# An antibody Fv against a Betaproteobacteria thioredoxin family protein

The surface covered by this antibody Fv ran across helices, loops and a strand of its target, a thioredoxin family protein from a Betaproteobacteria bacterium. It included an acidic stretch, an arginine-bearing loop and several hydrophobic side chains.

Target sequence: MSADSRAPLSHVASAAELDALIAAPRPLLLTFTGPKCIICRQLAPMLNVVVQEHGDALASAKVDAEALTDLSERYEIRSLPTTMIIRDGKVADRITGFATAGKLREWIAQHAFS

Starting Fv: VH: EVQLVQSGPELKKPGASVKVSCKASGYGALTLPINWVRQAPGQGLEWMGWIFRRSGRPTYADDFKGRFVFSLDTSVSTAYLQISSLKAEDTAVYYCERIDDIDNWGQGTLVTVSS VL: DIQVTQSPSSLSASVGDRVTITCITSTDITTNLNWYQQKPGKVPKLLISGASALQPGVPSRFSGSGSGTDFTLTISSLQPEDVATYYCLQNYSKPPTFGQGTKVEIK

Backbone model:
């Protein structure tokens, strides 16, 4: 059992890095965040739980929406946090705001692995 | 930290045009769009649409496709709402807003359309 | 478009009363619902984001709850300064939609 529960989702450094994650054959859980976002801080541990539960079956990353504004526009981010599942190169679904680990788990099962 | 300051009230006749401005200060890299919200006298809040800073590409709510035009001048960090062929029912307060952790609304611009 | 039905449209209560305002959405929006307070003559102010997260500086007598389609704003003990119109906003899908508003008055 992997126990790396302290590893937060990694920030992508560039659009090229994100494109590489999207091109991989596994689904990607992607979240847009910001450094002053209170709801993002509340969401982070929920994301960490579900990412850990899925191991290598689910890629994960986060985008600092203020640093990578071209990505924020590409995905039409209108509020923070915004979390999306990308599958087969396309956005399968997205949610905005807080969600519990339980809600995220159901959502990931529905959109990443169904 | 982000402040949105709107232009002053406007009194217009039917058929005229108006351009409301919304200057953003403290605006670093724009991550979120500028939203426009209408409130007619005694009525509720009504989302009109938004515009993204980088592309200048607007999105309009269905009821606001046509006479309402959003634009952005990044050189002065100012968003604009232009309303053409003004009608009496366009009388309202128009707000710009930016959604983040600490919500920021402009102070509102009253547009009055009367003959 | 996601329909948002807010109720009641107005209410009158005494200082100290528990006040409850509801918003019901036509589809599941998870928790992507904001609550705003607009005092007479003032701009709207965000009270609660994500259904339940209080904004800094909002008194603890305000709380929000709900997920899916049913959402509640509660004022545990109404104060005179809480006289305002309250709006919910869904921002789950385009277009964002406001509830009709609830005018809260003191008896």
């Amino acid at each position: 059992m992997s126990a790396d529960s302290r590893a937060p989702l990694s920030h992508v450094a560039s659009a090229a890095e994100l494109d590489a994650l999207i091109a991989a054959p596994r689904p990607l859980l992607l979240t847009f965040t910001g450094p002053k976002c209170i709801i993002c801080r509340q969401l982070a541990p929920m994301l960490n739980v579900v990412v850990q539960e899925h191991g290598d079956a689910l890629a994960s990353a986060k985008v600092d929406a203020e640093a990578l504004t071209d990505l924020s526009e590409r995905y039409e981010i209108r509020s923070l946090p915004t979390t999306m599942i990308i599958r087969d190169g396309k956005v399968a679904d997205r949610i905005t705001g807080f969600a519990t680990a339980g809600k995220l788990r159901e959502w990931i099962a529905q959109h990443a692995f169904s | 930290e982000v402040q949105l300051v709107q232009s002053g009230p406007e009194l217009k006749k039917p058929g005229a045009s108006v351009k409301v401005s919304c200057k953003a200060s403290g605006y670093g890299a724009l991550t979120l769009p500028i939203n426009w919200v209408r409130q007619a006298p005694g009525q509720g809040l009504e989302w009109m649409g938004w515009i993204f800073r980088r592309s200048g590409r607007p999105t309009y709510a269905d009821d606001f496709k046509g006479r309402f035009v959003f634009s952005l001048d990044t050189s002065v960090s100012t968003a604009y709402l232009q309303i053409s062929s003004l009608k009496a029912e366009d009388t309202a307060v128009y707000y710009c807003e930016r959604i983040d952790d600490i919500d920021n609304w402009g102070q509102g611009t009253l547009v009055t359309v009367s003959s | 478009d996601i329909q948002v039905t807010q109720s009641p449209s107005s209410l009158s209560a005494s200082v100290g009363d528990r006040v409850t305002i509801t918003c019901i959405t036509s589809t599941d929006i998870t928790t992507n619902l904001n609550w705003y307070q607009q005092k007479p003559g003032k701009v709207p102010k965000l009270l609660i984001s994500g259904a339940s997260a209080l904004q800094p500086g909002v008194p603890s007598r305000f709380s929000g709850s709900g997920s899916g389609t049913d959402f509640t704003l509660t004022i545990s003990s109404l104060q005179p300064e809480d006289v305002a119109t309250y709006y919910c906003l869904q921002n789950y899908s385009k277009p964002p939609t406001f509830g009709q508003g609830t005018k809260v008055e003191i008896k």

All structures and binding effects here were computed, not measured. Binder residues are labelled VH or VL and numbered sequentially along each chain. Each design was made from, and compared with, the parent sequence, meaning the best one so far.

## Design 1

VH I99->D scored below the parent sequence. In CDR-H3, the isoleucine had rested against target S79, and the variant could not be placed reliably. Burying a carboxylate at this nonpolar position was probably costly.

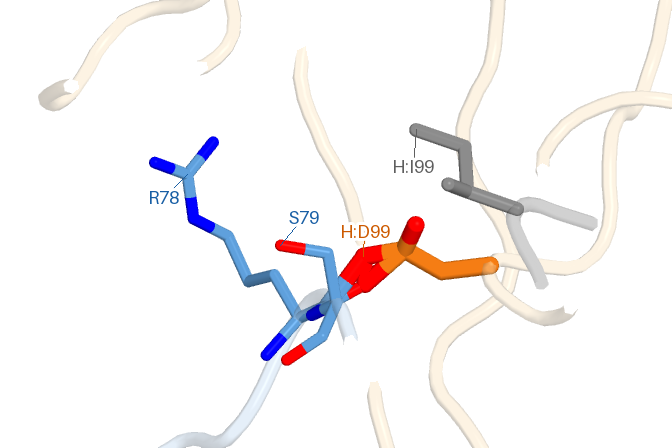
VH I99->D beside target R78 and S79, with the old side chain gray, the new one orange and target residues blue. Each close-up shows one of several predicted models, with close polar atoms joined by dashes; the text counts only contacts that most of the models share.

## Design 2

The predicted effect of VL Y92->F with VL S93->N was negative. In CDR-L3, the tyrosine had only grazed target R78, D93 and R94, and the serine had no stable partner. No dependable complex emerged, a result those faint contacts did not explain.

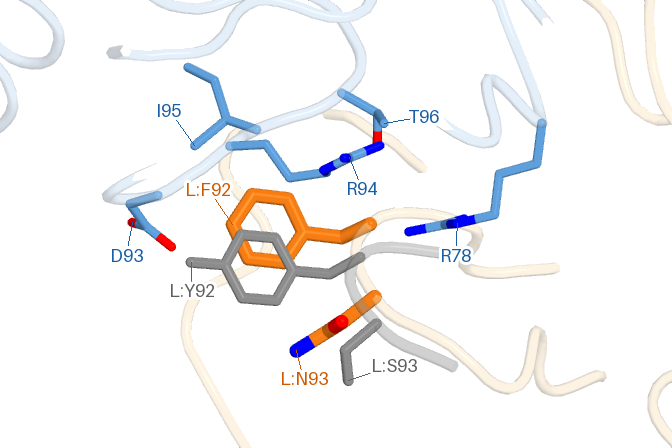
VL Y92->F and VL S93->N near target R78, D93 and R94.

## Design 3

Combining VH F52->E with VL Y92->W had a negative predicted effect and left the binding mode uncertain. The CDR-H2 phenylalanine had lain against target E73 and E76, which might repel a glutamate. The bulkier ring at the lightly engaged VL 92 could also have contributed.

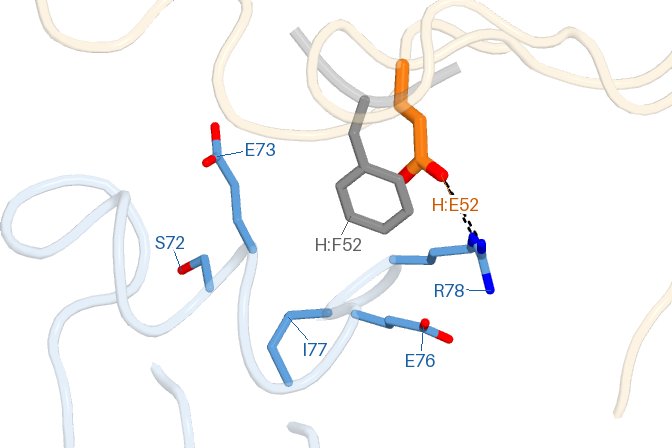
VH F52->E with target E73, E76 and their neighbours.

## Design 4

With VH D101->I and VL N91->L, the design scored below the parent sequence. The CDR-H3 aspartate had touched target C37 and I38 and hydrogen-bonded to the I38 backbone, while the CDR-L3 asparagine had bonded to target R78 and S79. Neither new side chain can form hydrogen bonds, which may be why the Fv found no convincing position.

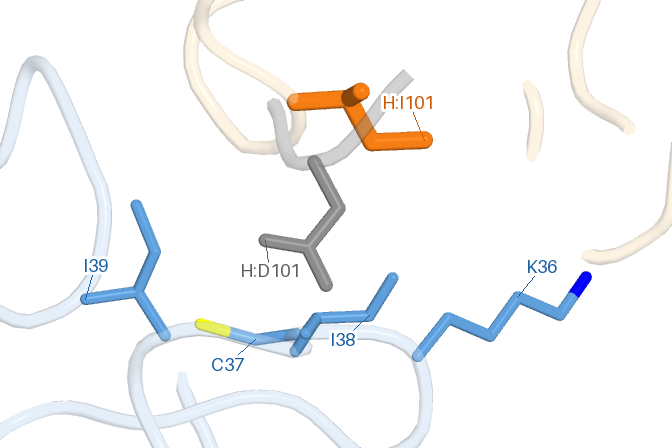
VH D101->I beside target K36, C37, I38 and I39.

## Design 5

For VH T31->D plus VH W50->Y, the predicted effect was negative, with no trustworthy model of the complex. The CDR-H1 threonine had met target A65, E66 and T69, and the CDR-H2 tryptophan had covered target R78. Either an acid near E66 or a smaller ring against R78 could have been responsible.

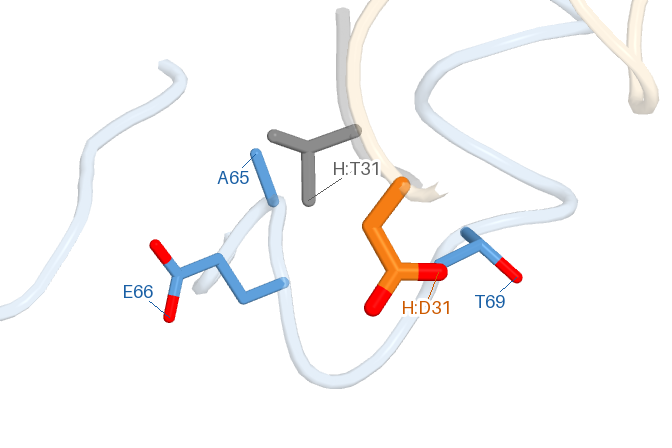
VH T31->D, overlaid on the parent pose, near target A65, E66 and T69.

## Design 6

VL S93->E scored about level with the parent sequence and was not kept. The serine had made no lasting contact, and the glutamate merely brushed target R78, apparently too loosely for the opposite charges to matter.

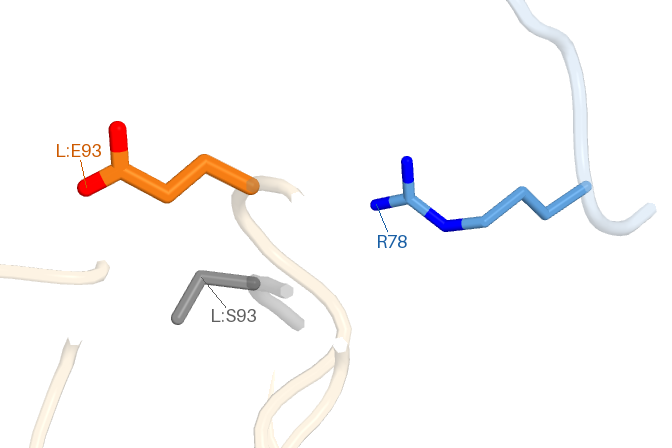
VL S93->E and target R78.

## Design 7

Together, VH P33->Y and VL A53->N scored below the parent sequence. The CDR-H1 proline had sat against target R78, and the CDR-L2 alanine had just reached target I39. Tyrosine may have crowded the arginine, but the variant's placement was too uncertain to tell.

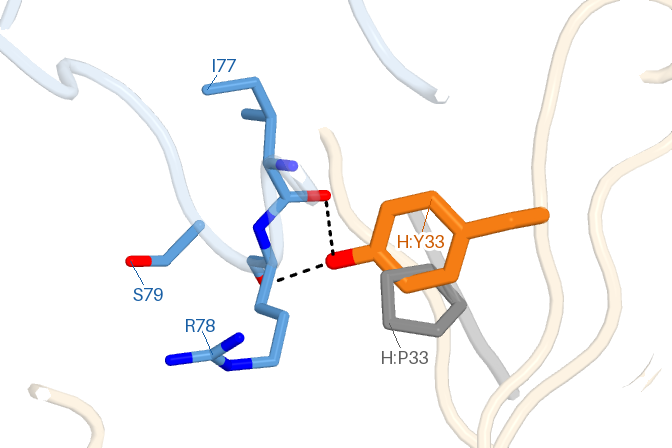
VH P33->Y next to target I77, R78 and S79.

## Design 8

Pairing VH R57->L with VL N32->Y gave a negative predicted effect and no settled binding mode. The CDR-H2 arginine had formed a salt bridge with target E73, which leucine cannot make. The CDR-L1 asparagine had hydrogen-bonded to the backbone and side chain of target T96, an arrangement a long aromatic residue was unlikely to reproduce.

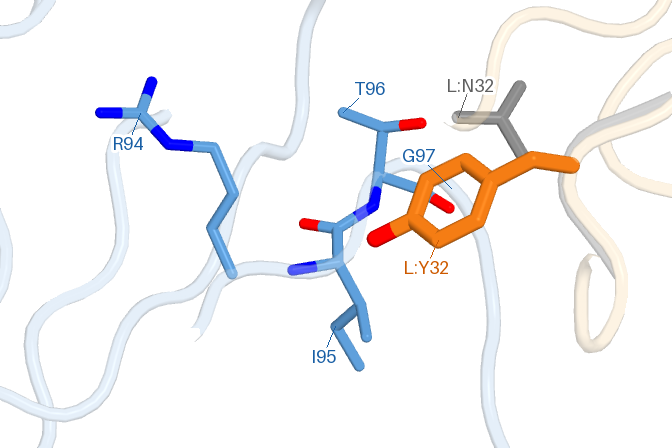
VL N32->Y, overlaid on the parent pose, by target R94, I95, T96 and G97.

## Design 9

VL N91->E scored above the parent sequence and was carried forward. Where asparagine had hydrogen-bonded to target R78 and S79, glutamate made a salt bridge with R78, kept a bond to S79 and leaned on target T96. Elsewhere, VH W47 came against target R78 and VL K94 against target E76. Giving the arginine a charged partner was the likely source of the gain.

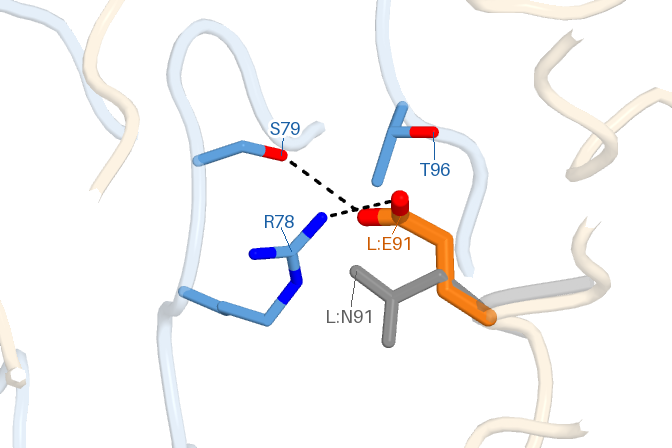
VL N91->E with target R78, S79 and T96, the earlier binder overlaid on the new pose.

## Design 10

On its own, VL N32->Y scored far below the parent sequence. The asparagine had by now been bonding to the backbone of target R94 and T96 and touching I95, whereas the tyrosine variant had no reliable fit. This close approach to the target strand seemed to require a small polar side chain.

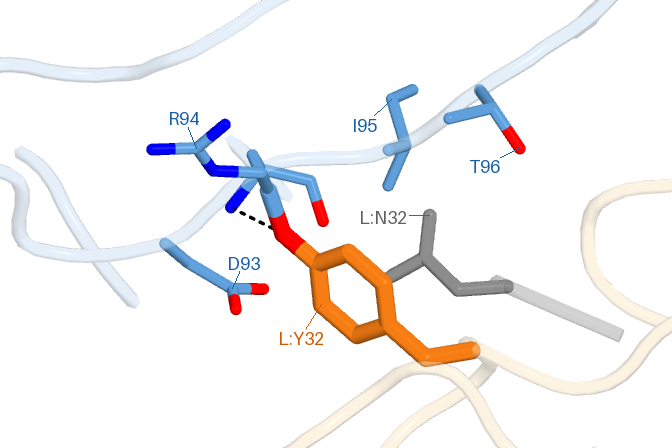
VL N32->Y along target D93, R94, I95 and T96.

## Design 11

The predicted effect of VH R54->K with VL Y92->K was positive, and both entered the parent sequence. In CDR-H2, the arginine's packing against target T69 and D70 gave way to a lysine salt bridge with D70. At VL 92, a salt bridge with target D93 replaced the tyrosine's hydrogen bond and packing there. VL E91 also moved its hydrogen bond from target S79 to T96. Charge pairing plausibly helped, though neither lysine was tested alone.

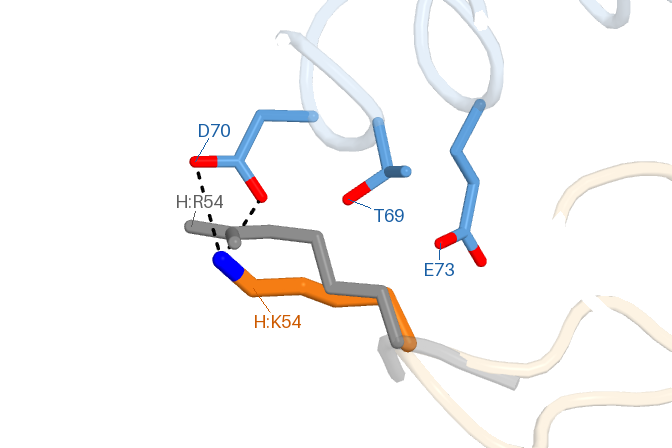
VH R54->K near target T69, D70 and E73.

## Design 12

VL A53->T and VL P96->L together scored far above the parent sequence, and both were kept. The alanine had contacted only target F98; threonine also reached target I39 and hydrogen-bonded to the F98 backbone. In CDR-L3, leucine pressed against target R78, which proline had only skimmed.

VH Y27 and VH T31 gained contacts with target E66 and T69 respectively, and VH N35 bonded to target R78, although VH K54 lost its salt bridge. The pair appeared to seat both chains more closely, but each edit's share was unknown.

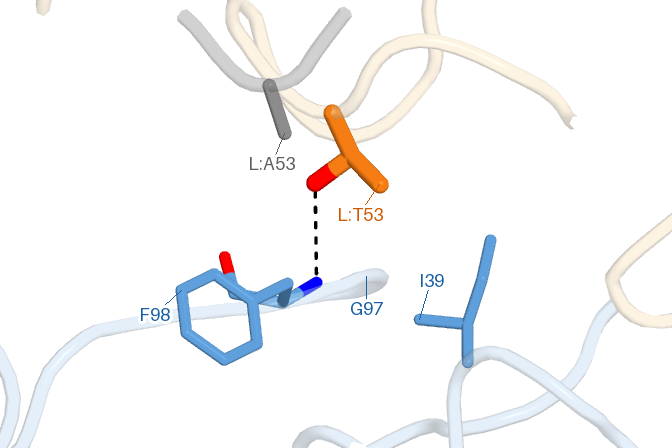
VL A53->T beside target I39, G97 and F98.

## Design 13

VL T53->I had a negative predicted effect. Isoleucine still met target F98 but lost the bond to its backbone and the contact with target I39. Since both side chains are beta-branched, threonine's hydroxyl and smaller size probably made the difference.

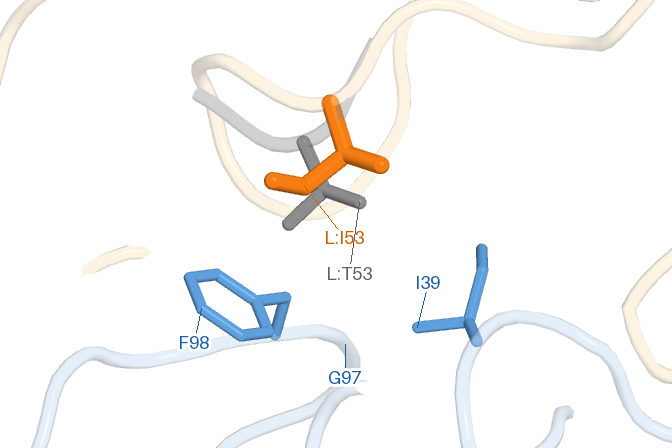
VL T53->I beside target I39, G97 and F98.

## Design 14

The CDR-H1 edits VH Y27->H and VH L32->F had a roughly neutral predicted effect and were not retained. Histidine only grazed target E66, whereas tyrosine had rested on P35 and E66. Phenylalanine kept the leucine's contact with target L80 and added A65 and I77. VH K54 gained a backbone hydrogen bond to target E73, while VH T31 left target T69. The gains and losses may have cancelled.

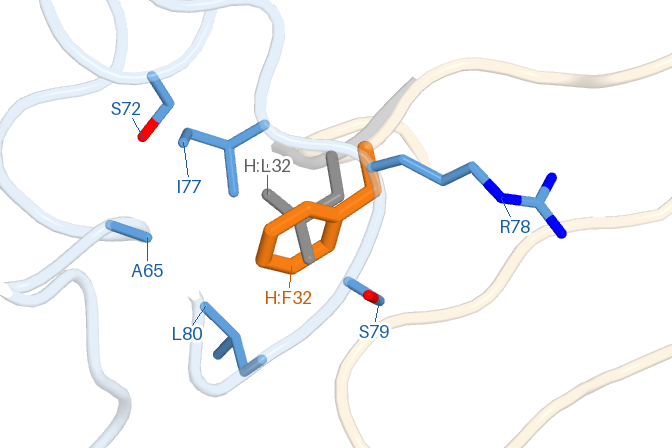
VH L32->F among target A65, I77, L80 and nearby residues.

## Design 15

A design carrying VH F52->L and VH D101->G scored below the parent sequence. Leucine held target E73 but, unlike the ring, missed E76. Glycine gave up the aspartate's bond to the target I38 backbone and its packing against C37, leaving only glancing contacts.

Hydrogen bonds from VH D100 to target L80 and from VL Y36 to target R78 also disappeared, as did the VH T31 contact with target T69. New links from VH K54 to target D70 and E73 apparently could not compensate.

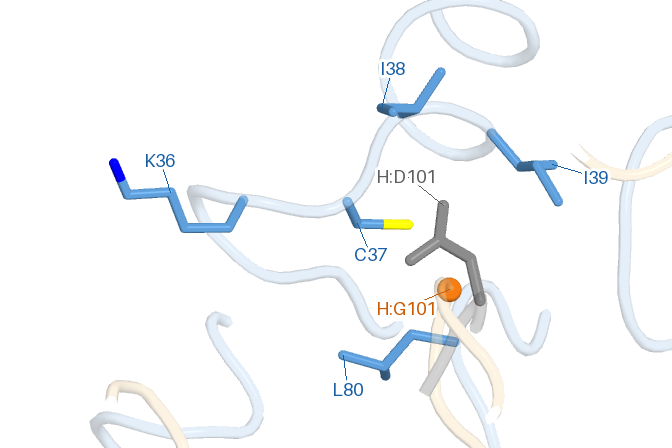
VH D101->G near target C37, I38, I39 and L80.

## Design 16

For VH P33->A with VH R98->L, the predicted effect was negative. The proline had touched target R78, and the CDR-H3 arginine had formed a salt bridge with target E66; neither replacement held a steady contact. VH Y27 and VH T31 also came away from E66, and VH L32 from target L80. Although VH D101 picked up target K36, the pattern suggested a loosened CDR-H1.

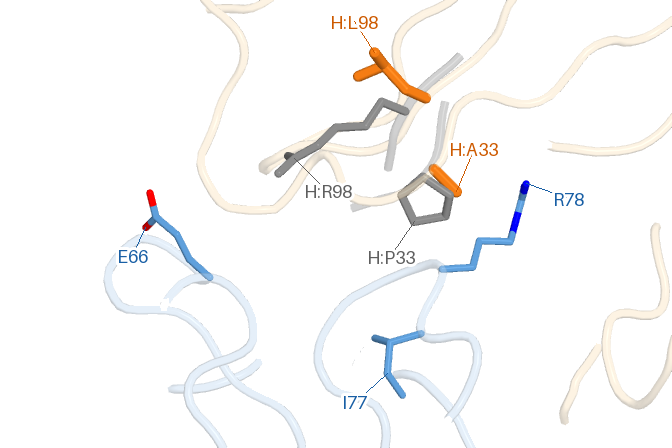
VH P33->A and VH R98->L with target E66, I77 and R78.

## The best design and what the target favored

Design 12 was the best overall and scored far above the start, with a confidently predicted interface. It carried VH R54->K together with VL A53->T, N91->E, Y92->K and P96->L.

Final Fv: VH: EVQLVQSGPELKKPGASVKVSCKASGYGALTLPINWVRQAPGQGLEWMGWIFRKSGRPTYADDFKGRFVFSLDTSVSTAYLQISSLKAEDTAVYYCERIDDIDNWGQGTLVTVSS VL: DIQVTQSPSSLSASVGDRVTITCITSTDITTNLNWYQQKPGKVPKLLISGASTLQPGVPSRFSGSGSGTDFTLTISSLQPEDVATYYCLQEKSKPLTFGQGTKVEIK

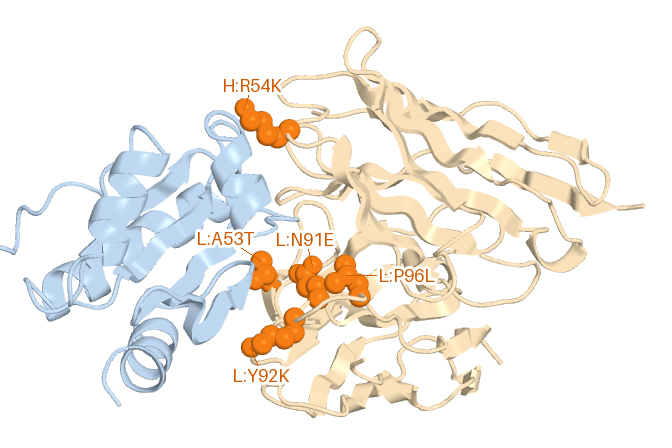
The final complex, with the target pale blue, the binder pale orange and side chains changed from the start as orange spheres.

The predictions favored enclosing target R78 with acids (VL E91, VH E97), hydrogen-bonding groups (VH N35, VL Y36) and nonpolar walls (VH P33, W50 and I99, and VL L96). Around that centre, they favored basic residues facing target acids: VL K92 at D93, VL K94 at E76 and VH R98 at E66.

Short polar side chains suited the target's exposed backbone, with VL N32 at the strand, VL T53 at F98 and VH D101 at I38. Single edits argued against tyrosine at VL 32, isoleucine at VL 53 and aspartate at VH 99. Less certainly, because those edits came in pairs, the predictions also disfavored giving up the ring at VH 52, the proline at VH 33 or the aspartate at VH 101.